# Fitting an antibody to an Nbr1 FW domain

How can an antibody grip a surface that mixes exposed strands, an aromatic ring and positively charged arginines? Nonpolar patches need close cover, while buried charges and backbone groups need partners to replace the water they lose. This is the problem posed by an Nbr1 FW domain-containing protein from Chloroflexota.

Target sequence: MRPWWWICLTCLLGAGLLAACAPSKSTSVVFVPPTAARSATEATPSASMPPPPRASATPQCTPQLRYLEDLSIPDGSIVQPGETLDKRWAVENAGNCNWDASYSLRLIAGPALGAPESMPLYPARAGTQAVIRILFTAPQANGIYRSAWQAFDPRGVPFGDPIFIEIQVGGP

Starting antibody Fv: VH: EVQLVQSGGDLVQPGGSLRLSCAVSGFTFSKYDMTWVRQAPGRGLEWVSLIDTNGNTDYADSVKGRFTISRDNSKNTLYLQMNSLRVEDTAVYYCARLVQLAIGTDALDYWGQGTLVTVSS VL: DIQMTQSPSALSASVGDRVTITCQASQDLLSSLNWYQQKPGKAPKLLIYDASKLYTGVPSRFSGGGSGTDFTFTISSLQPEDIATYYCHQAVDEPFTFGQGTKVELK

In silico complex, binder last:
């Protein structure tokens, strides 16, 4: 498990960080790798769901997304500046909410790498597996880039495992 | 051998009711989502309803509030209760199994033989 | 709703001809598109799932391709038993939708 969050955590707190042991390269773990209940901070299952037509006492559902594997662009892939990257992940809709267009996938850490910072979550019925895809553009500057994303329910509450792309731009 | 054997089709008047049945054998019924799909005479296929393994249901807008999908896992039978029938509900109705055959892709791999429902004055 | 548009709506071909049918989705489906064959008076049969994967027992003259919004279905050498109506289908997002169908007839 490794932390890999790129953040301008330099939130500029003016707290003189010696801390700066890690100079404001908030490279570190800006979000926790999928070892703990990251998005599971939502302990209450009252997260709103896109309404099935409220046929009366329809219970609220609890969304959940479980990361399965990368389907393209393994971590640390070496790419060329400006290259289009078709990043795909396999995930499971592990909750009891069907995902529809009122759900979103949003950037939570690191650069957007040319993608919209929010987009509709790909639909999936509860209990099924799905492919999540983002088309990225590699930056022009050489370096290591990490971009982390998470699903959000219709009320804007994050849920499920974060997913990410990690690339190295440039080289031979 | 997989079989989805349908029954319950009839001629009914507008406003009437009818219950379709789909008796299943050859697979573990309780472990699969099931659907109804209809086809009006001379027309294409239209999805009608879905019931999952937990009993959650969804419907096409054209039938919401009038049709109710249900299942009885102890009898391996899928049902469609159709109320307030309209002339435009006239169709052959198929039951079908919905299954995820690849990541992200569900398909209807087993189909019943179809049963005709005619709504006419 | 995801609209599915097939082309052509009908065609005539001779035995041995290559037949190609296209399906265009109104939204990106990735590869999640299926093809069904329906003979007159019969229930549909699944032929191709996930754009290009052949369902069990389907002859290899049938194939599929494409991704995103544009998909194709091909019969490499038409046989008399292939006379049917063919439908593309998505079950990614409700309402699940079919193309309007393509009727294939012998010349």
């Amino acid at each position: 498990m490794r932390p890999w969050w790129w953040i301008c955590l330099t939130c500029l707190l003016g707290a003189g960080l010696l801390a700066a042991c890690a100079p404001s390269k908030s490279t570190s773990v800006v979000f926790v790798p999928p070892t703990a209940a990251r998005s599971a901070t939502e302990a209450t299952p009252s997260a709103s769901m896109p309404p099935p037509p409220r046929a009366s006492a329809t219970p609220q559902c609890t969304p959940q997304l479980r990361y399965l594997e990368d389907l393209s662009i393994p971590d640390g892939s070496i790419v060329q500046p400006g290259e289009t990257l078709d990043k795909r992940w396999a995930v499971e809709n592990a909750g009891n909410c069907n995902w529809d267009a009122s759900y979103s996938l949003r950037l939570i850490a690191g650069p957007a790498l040319g993608a919209p910072e929010s987009m509709p979550l790909y639909p999936a019925r509860a209990g099924t597996q799905a492919v999540i895809r983002i088309l990225f553009t590699a930056p022009q500057a050489n370096g290591i880039y990490r971009s982390a994303w998470q699903a959000f329910d219709p009320r804007g509450v994050p849920f499920g495992d974060p997913i990410f792309i990690e690339i190295q731009v440039g080289g031979p | 051998e997989v079989q989805l054997v349908q029954s319950g089709g009839d001629l009914v008047q507008p406003g009437g009711s009818l219950r379709l049945s789909c008796a299943v054998s050859g697979f573990t019924f309780s472990k699969y989502d099931m659907t109804w799909v209809r086809q009006a005479p001379g027309r294409g296929l239209e999805w009608v309803s879905l019931i999952d393994t937990n009993g959650n249901t969804d419907y096409a807008d054209s039938v919401k509030g009038r049709f109710t999908i249900s299942r009885d896992n102890s009898k391996n039978t899928l049902y469609l209760q159709m109320n307030s029938l309209r002339v435009e509900d006239t169709a052959v109705y198929y039951c079908a199994r919905l299954v995820q055959l690849a990541i992200g892709t569900d398909a209807l791999d087993y189909w019943g033989q179809g049963t005709l429902v005619t709504v006419s004055s | 709703d995801i609209q599915m548009t097939q082309s052509p709506s009908a065609l005539s071909a001779s035995v041995g001809d290559r037949v190609t049918i296209t399906c265009q989705a109104s939204q990106d489906l990735l590869s999640s598109l299926n093809w069904y064959q329906q003979k007159p008076g019969k229930a549909p049969k699944l032929l191709i799932y996930d754009a290009s994967k052949l369902y069990t027992g389907v002859p290899s003259r049938f194939s599929g391709g494409g991704s995103g919004t544009d998909f194709t279905f091909t019969i490499s050498s038409l046989q008399p038993e292939d006379i049917a109506t063919y439908y593309c289908h998505q079950a990614v997002d409700e309402p699940f939708t079919f193309g309007q169908g393509t009727k294939v007839e012998l010349k």

Numbering runs sequentially along each chain and follows no antibody scheme. Every structure and every effect on binding here is computed by a predictive model, not measured.

At the start, heavy-chain Asp33 and Asp106 form salt bridges with target Arg125, and heavy-chain Asp58 hydrogen-bonds to target Asn98. CDR-H3 lies along the target strand from Thr128 to Val131, while the light chain covers target Tyr122, Pro123 and Arg133. Each variant is made from, and compared with, the current lead, initially this design.

## The light-chain loops and CDR-H3

What does light-chain p.Leu30Ser do in CDR-L1? It is predicted to bind far more weakly. Leu30 rests against target Tyr122, Val131 and Arg133, whereas the serine variant cannot be placed reliably on the target. A small hydroxyl side chain probably cannot cover the ring, the valine and the arginine's hydrocarbon stem.

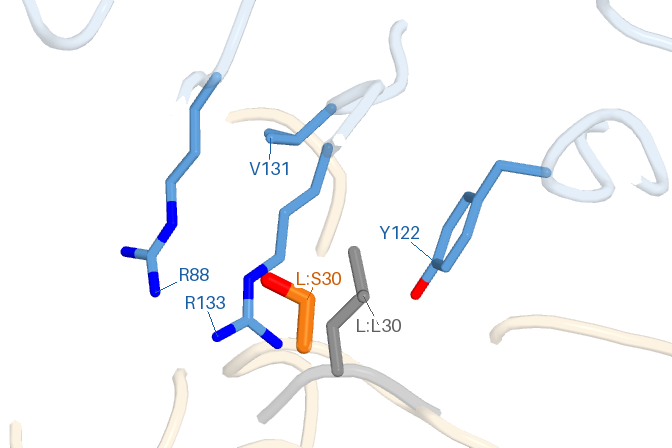
Light-chain p.Leu30Ser is shown with the old side chain in gray, the new in orange, and target Arg88, Tyr122, Val131 and Arg133 in blue. Throughout, dashed lines are the polar contacts of just the one model drawn; the text goes by what most predictions agree on, which may be fewer bonds.

How does heavy-chain p.Gln100His + light-chain p.Asp93Leu fare? The pair ranks worse. In CDR-H3, Gln100 lies against target Thr128 and Gln129 and hydrogen-bonds to the latter's backbone, but histidine finds no lasting contact. In CDR-L3, position 93 trades target Pro123 for Asn98, Asp100 and Arg125. The antibody shifts, bringing light-chain Phe96 against Arg125 and breaking the heavy-chain Asp58 hydrogen bond. Either change could be responsible.

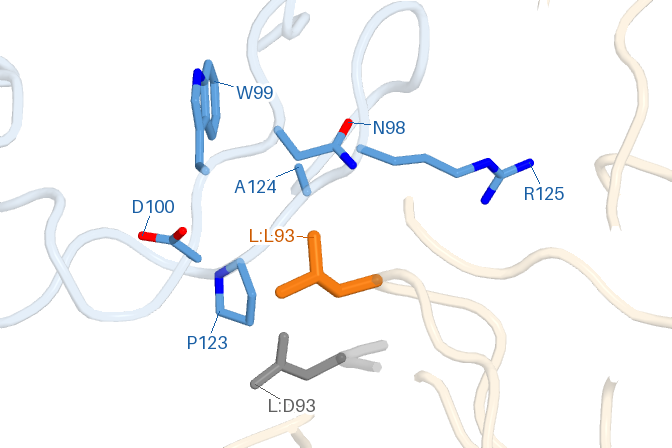
Light-chain p.Asp93Leu is shown beside target Asn98, Asp100, Pro123 and Arg125.

What follows from heavy-chain p.Gly104Leu + light-chain p.Asp28Ile? The combination is predicted to be severely damaging, and no dependable binding mode emerges. In the current lead, Gly104 of CDR-H3 makes a backbone-to-backbone hydrogen bond with target Gln129, and Asp28 of CDR-L1 pairs with target Arg133. Leucine may crowd the strand, and isoleucine removes a charge, but their effects cannot be separated.

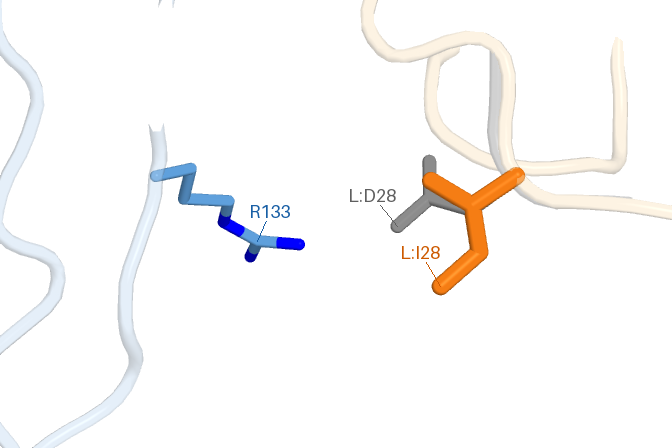
Light-chain p.Asp28Ile is shown near target Arg133, with the variant overlaid on the earlier pose.

What about heavy-chain p.Gln100Asp alone? It ranks far worse, with no convincing placement. Aspartate is shorter than glutamine and cannot donate a side-chain hydrogen bond. Since histidine also loses hold here, glutamine's reach and neutral amide seem suited to target Thr128 and Gln129.

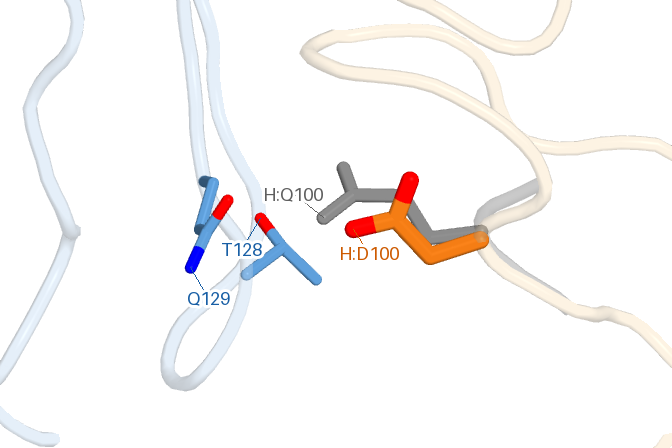
Heavy-chain p.Gln100Asp is overlaid on the earlier pose beside target Thr128 and Gln129.

## The CDR-H3 base and CDR-L1 edge

What is the effect of heavy-chain p.Ala107Val, in CDR-H3? This variant is predicted to bind better and becomes the current lead. Neither side chain touches the target consistently, and the heavy-chain Asp58 bond to target Asn98 disappears, so contacts do not explain the gain. Branched valine might steady the loop from within.

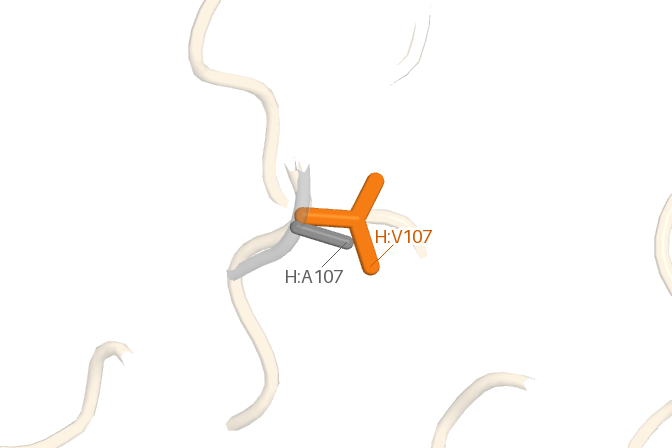
Heavy-chain p.Ala107Val is shown with the earlier binder overlaid on the new pose and no target residue near enough to draw.

Where does light-chain p.Asp28Glu rank? It ranks better and is carried forward alongside Val107. The salt bridge to target Arg133 gives way to only glancing contact with Tyr122 and Arg133, while the heavy-chain Asp58 bond returns. The longer acid may let the antibody settle more comfortably, and the original salt bridge appears dispensable.

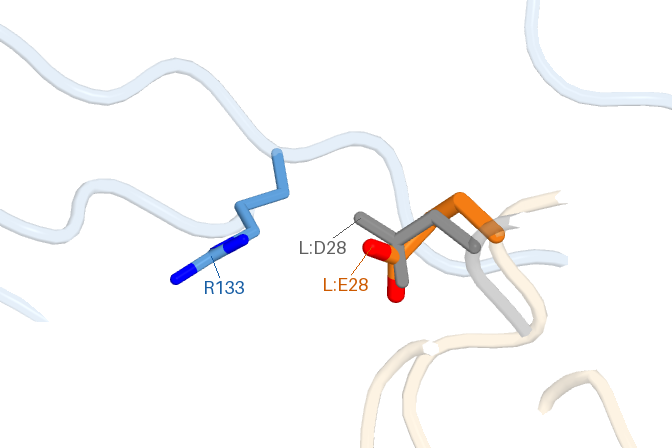
Light-chain p.Asp28Glu is shown near target Arg133.

What happens with heavy-chain p.Asp106Leu, in CDR-H3? Binding is predicted to be weaker. The salt bridge to target Arg125 is replaced by packing against Arg125 and Thr128, in a different pose. Leucine can cover an arginine's stem but cannot balance its charge, which probably makes this a poor exchange.

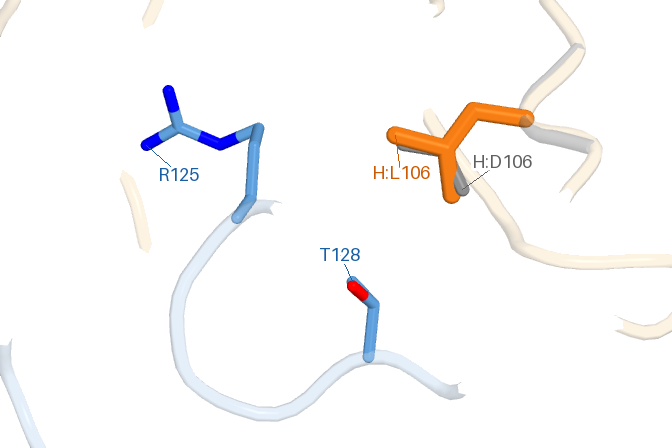
Heavy-chain p.Asp106Leu is shown with target Arg125 and Thr128, the earlier binder overlaid on the new pose.

## Along CDR-L3

How does the model treat light-chain p.Ala91Leu? The change is predicted to be damaging. Neither residue has a stable target contact, yet the antibody moves, gaining packing between heavy-chain Leu98 and target Arg125 and losing the heavy-chain Asp58 bond. The added bulk may disturb the antibody's own loops.

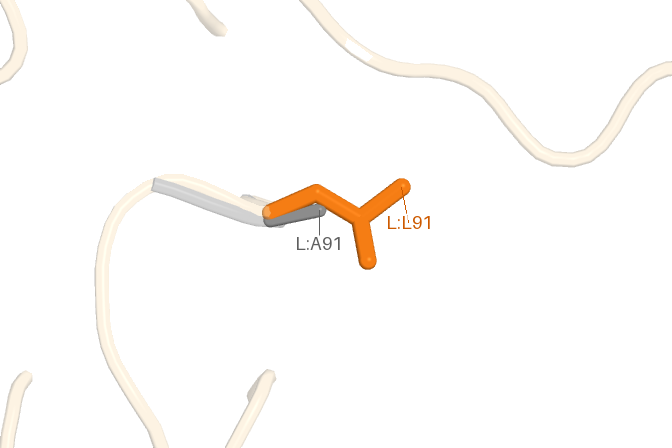
Light-chain p.Ala91Leu is shown with the earlier binder overlaid on the new pose and no target residue within drawing range.

What comes of light-chain p.Phe96Lys? It is predicted to bind much worse. Phenylalanine only grazes target Arg125; lysine makes no persistent contact, and the antibody docks differently. A positive charge near arginine is a plausible cause, as is losing a ring at a position that commonly helps the heavy and light chains pack together.

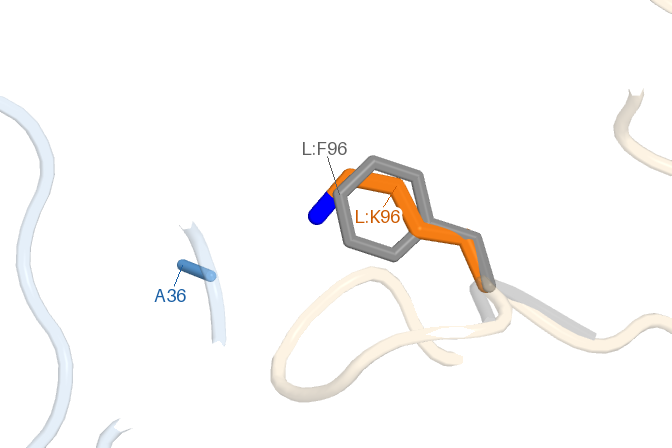
Light-chain p.Phe96Lys is shown with target Ala36, the earlier binder overlaid on the new pose.

And light-chain p.Val92Phe? It is predicted to be tolerated, ranking about level, so the current lead stays. Both side chains lie against target Tyr122 and Pro123. A shift in pose brings heavy-chain Leu50 onto target Arg125 and pairs light-chain Glu28 with Arg133, but costs the hydrogen bonds from heavy-chain Asp58 and the light-chain Leu29 backbone. These gains and losses may cancel.

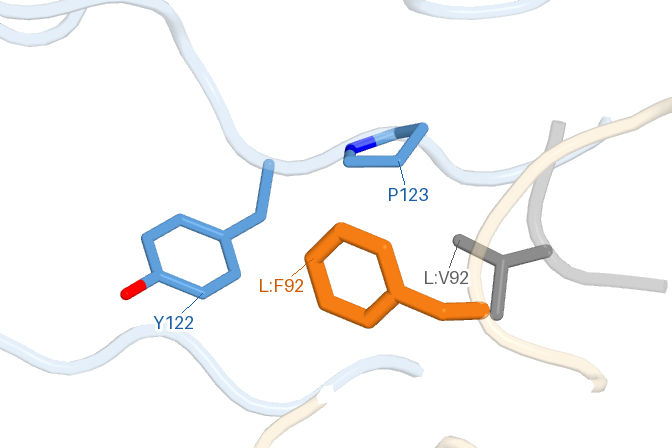
Light-chain p.Val92Phe is shown against target Tyr122 and Pro123.

## The target strand, Tyr122 and Arg125

What does heavy-chain p.Ile103Leu do in CDR-H3? It ranks far worse. Leucine keeps isoleucine's contacts with target Gln129, Ala130 and Val131 and adds Leu71 and Ala90. However, the pose shifts: heavy-chain Leu98 meets target Arg125, and light-chain Leu30 leaves Arg133. Moving the branch farther from the backbone may alter how the loop sits, so touching more residues need not mean fitting better.

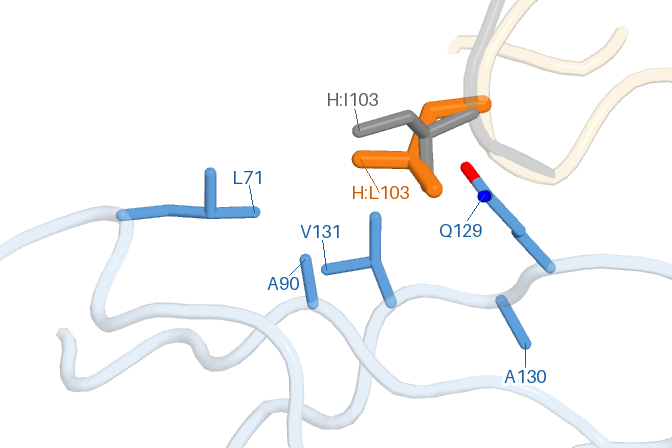
Heavy-chain p.Ile103Leu is shown among target Leu71, Ala90, Gln129, Ala130 and Val131.

How does light-chain p.Leu29Asp + p.Val92Gly compare? Predicted binding is far weaker, and the model settles on no clear arrangement. In the current lead, both positions meet target Tyr122, Leu29 through its backbone and Val92 through its side chain. Aspartate may unsettle CDR-L1, while glycine strips cover from Tyr122 and Pro123. Their shares of the loss are unknown.

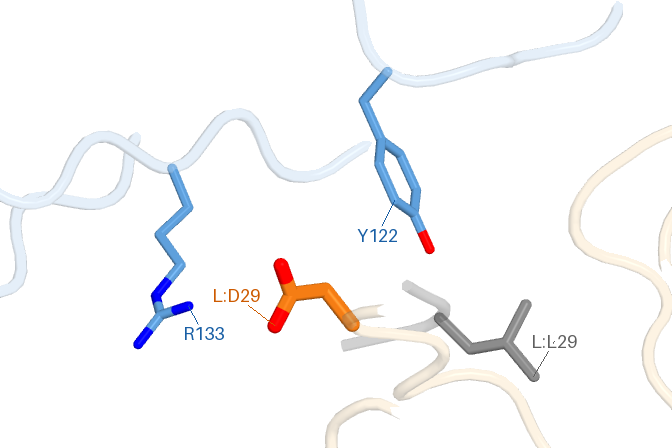
Light-chain p.Leu29Asp is overlaid on the earlier pose near target Tyr122 and Arg133.

What about heavy-chain p.Asp33Glu + p.Leu50Val, in CDR-H1 and CDR-H2? This variant is predicted to bind worse. Glutamate preserves the salt bridge to target Arg125, but valine loses leucine's faint contact with it. The antibody shifts and the heavy-chain Asp58 bond breaks. Either the longer acid or the shorter neighbour could spoil the fit around the arginine.

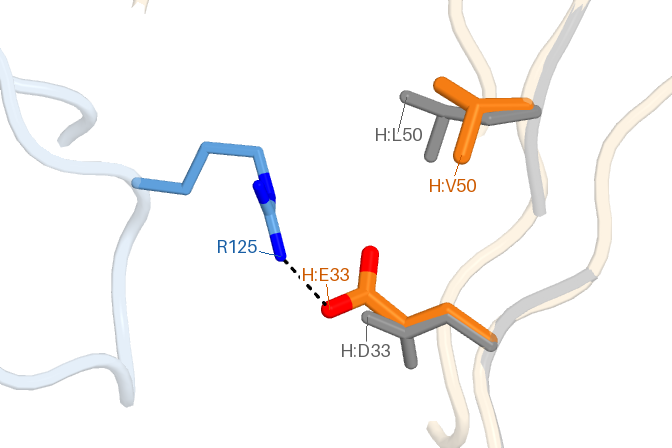
Heavy-chain p.Asp33Glu + p.Leu50Val is shown around target Arg125, the earlier binder overlaid on the new pose.

What results from heavy-chain p.Asp106Glu + light-chain p.Leu30Met? The pair is predicted to be advantageous, and both changes enter the current lead. Glu106 keeps the salt bridge to target Arg125, and Met30 still covers Tyr122, Val131 and Arg133. Each retains its chemistry with more reach and flexibility, which may refine the fit. The unchanged contacts do not reveal which one helps.

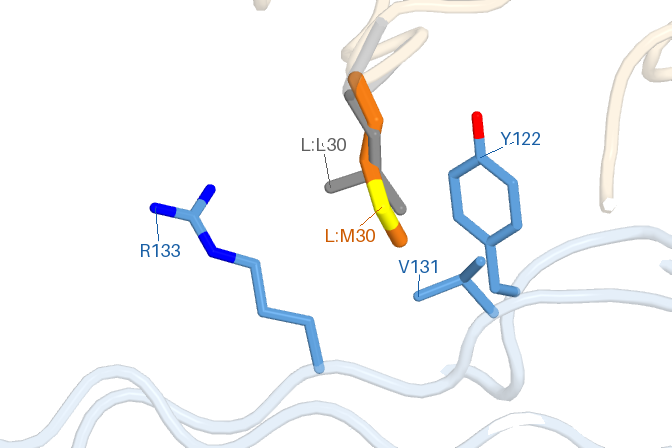
Light-chain p.Leu30Met is shown against target Tyr122, Val131 and Arg133.

Where does light-chain p.Leu29Ser stand? It ranks much worse. The backbone hydrogen bond to target Tyr122 vanishes, although serine has the same backbone groups. Leucine probably anchors CDR-L1 in the shape needed for that bond, which also fits the earlier result with aspartate.

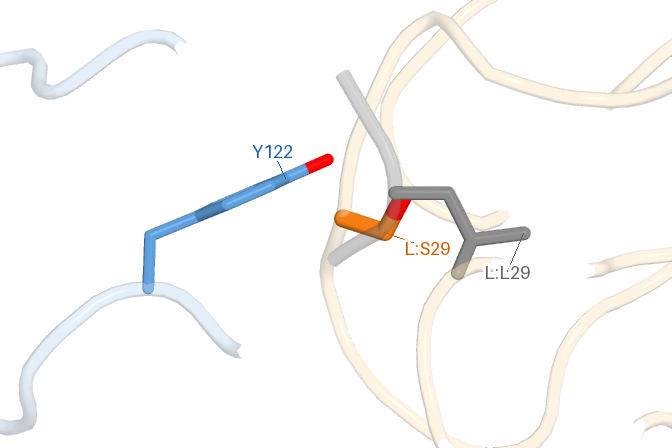
Light-chain p.Leu29Ser is shown near target Tyr122.

What is the effect of heavy-chain p.Glu106Ala? It is predicted to bind far more weakly, with no reliable docking. Alanine offers target Arg125 neither glutamate's charge nor the packing that leucine supplied, which may explain the larger loss.

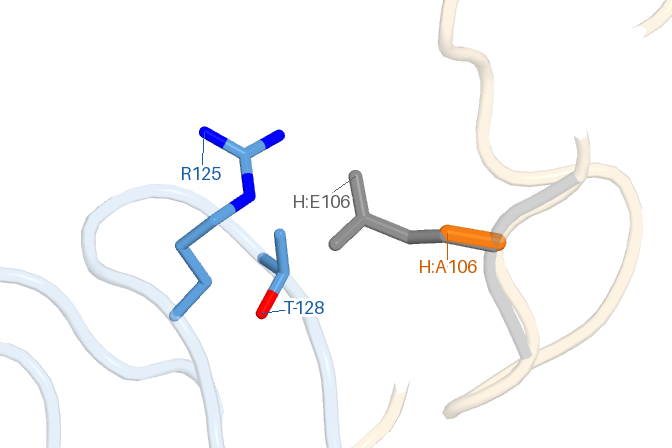
Heavy-chain p.Glu106Ala is overlaid on the earlier pose beside target Arg125 and Thr128.

How does heavy-chain p.Ile103Thr + p.Gly104Pro fare? It ranks worse. Threonine hydrogen-bonds to target Gln129 and packs against it and Ala130, but no longer reaches Val131. Proline touches target Tyr122, Ala130 and Val131, without glycine's backbone bond to Gln129. The pose shifts, and light-chain Leu29 loses its bond to Tyr122. The new contacts seem not to repay the lost backbone bonds, though neither change is isolated.

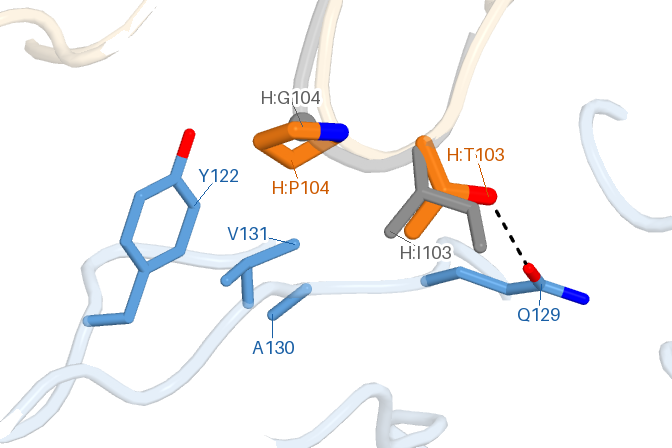
Heavy-chain p.Ile103Thr + p.Gly104Pro is shown with target Tyr122, Gln129, Ala130 and Val131, the earlier binder overlaid on the new pose.

## What this surface asks of a binder

The best design carries heavy-chain p.Asp106Glu + p.Ala107Val and light-chain p.Asp28Glu + p.Leu30Met. It ranks far better than the start, with a confidently predicted interface.

Final antibody Fv: VH: EVQLVQSGGDLVQPGGSLRLSCAVSGFTFSKYDMTWVRQAPGRGLEWVSLIDTNGNTDYADSVKGRFTISRDNSKNTLYLQMNSLRVEDTAVYYCARLVQLAIGTEVLDYWGQGTLVTVSS VL: DIQMTQSPSALSASVGDRVTITCQASQELMSSLNWYQQKPGKAPKLLIYDASKLYTGVPSRFSGGGSGTDFTFTISSLQPEDIATYYCHQAVDEPFTFGQGTKVELK

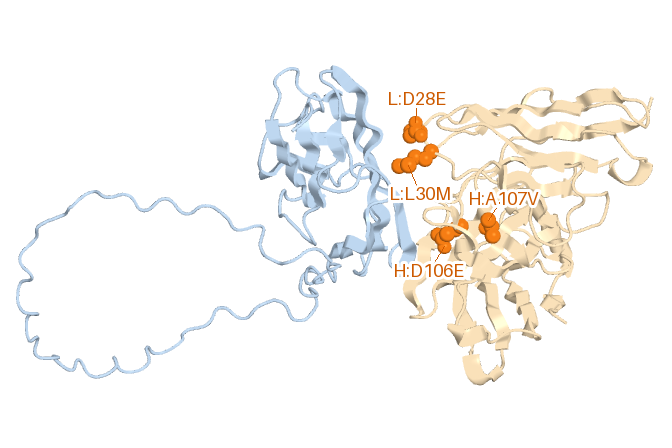
The final complex shows the target in pale blue, the antibody in pale orange, and side chains that differ from the start as orange spheres.

At target Arg125, the predictions favor acids at heavy-chain 33 and 106, with light-chain Phe96 nearby. Along the target strand from Thr128 to Val131, they favor the heavy-chain trio of Gln100 for its amide, Ile103 for its branched shape and Gly104 for close backbone approach.

Around target Tyr122, they favor a long nonpolar side chain at light-chain 30, leucine at 29 to support the loop, and valine or phenylalanine at 92. Heavy-chain Val107 and light-chain Glu28 are preferred despite little direct contact, while the bond to target Asn98 and the salt bridge to Arg133 appear negotiable.

The predictions argue against small polar residues at light-chain 29 or 30, added bulk at light-chain 91, lysine at light-chain 96, removing the charge at heavy-chain 106, and reshaping the CDR-H3 residues that follow the target strand.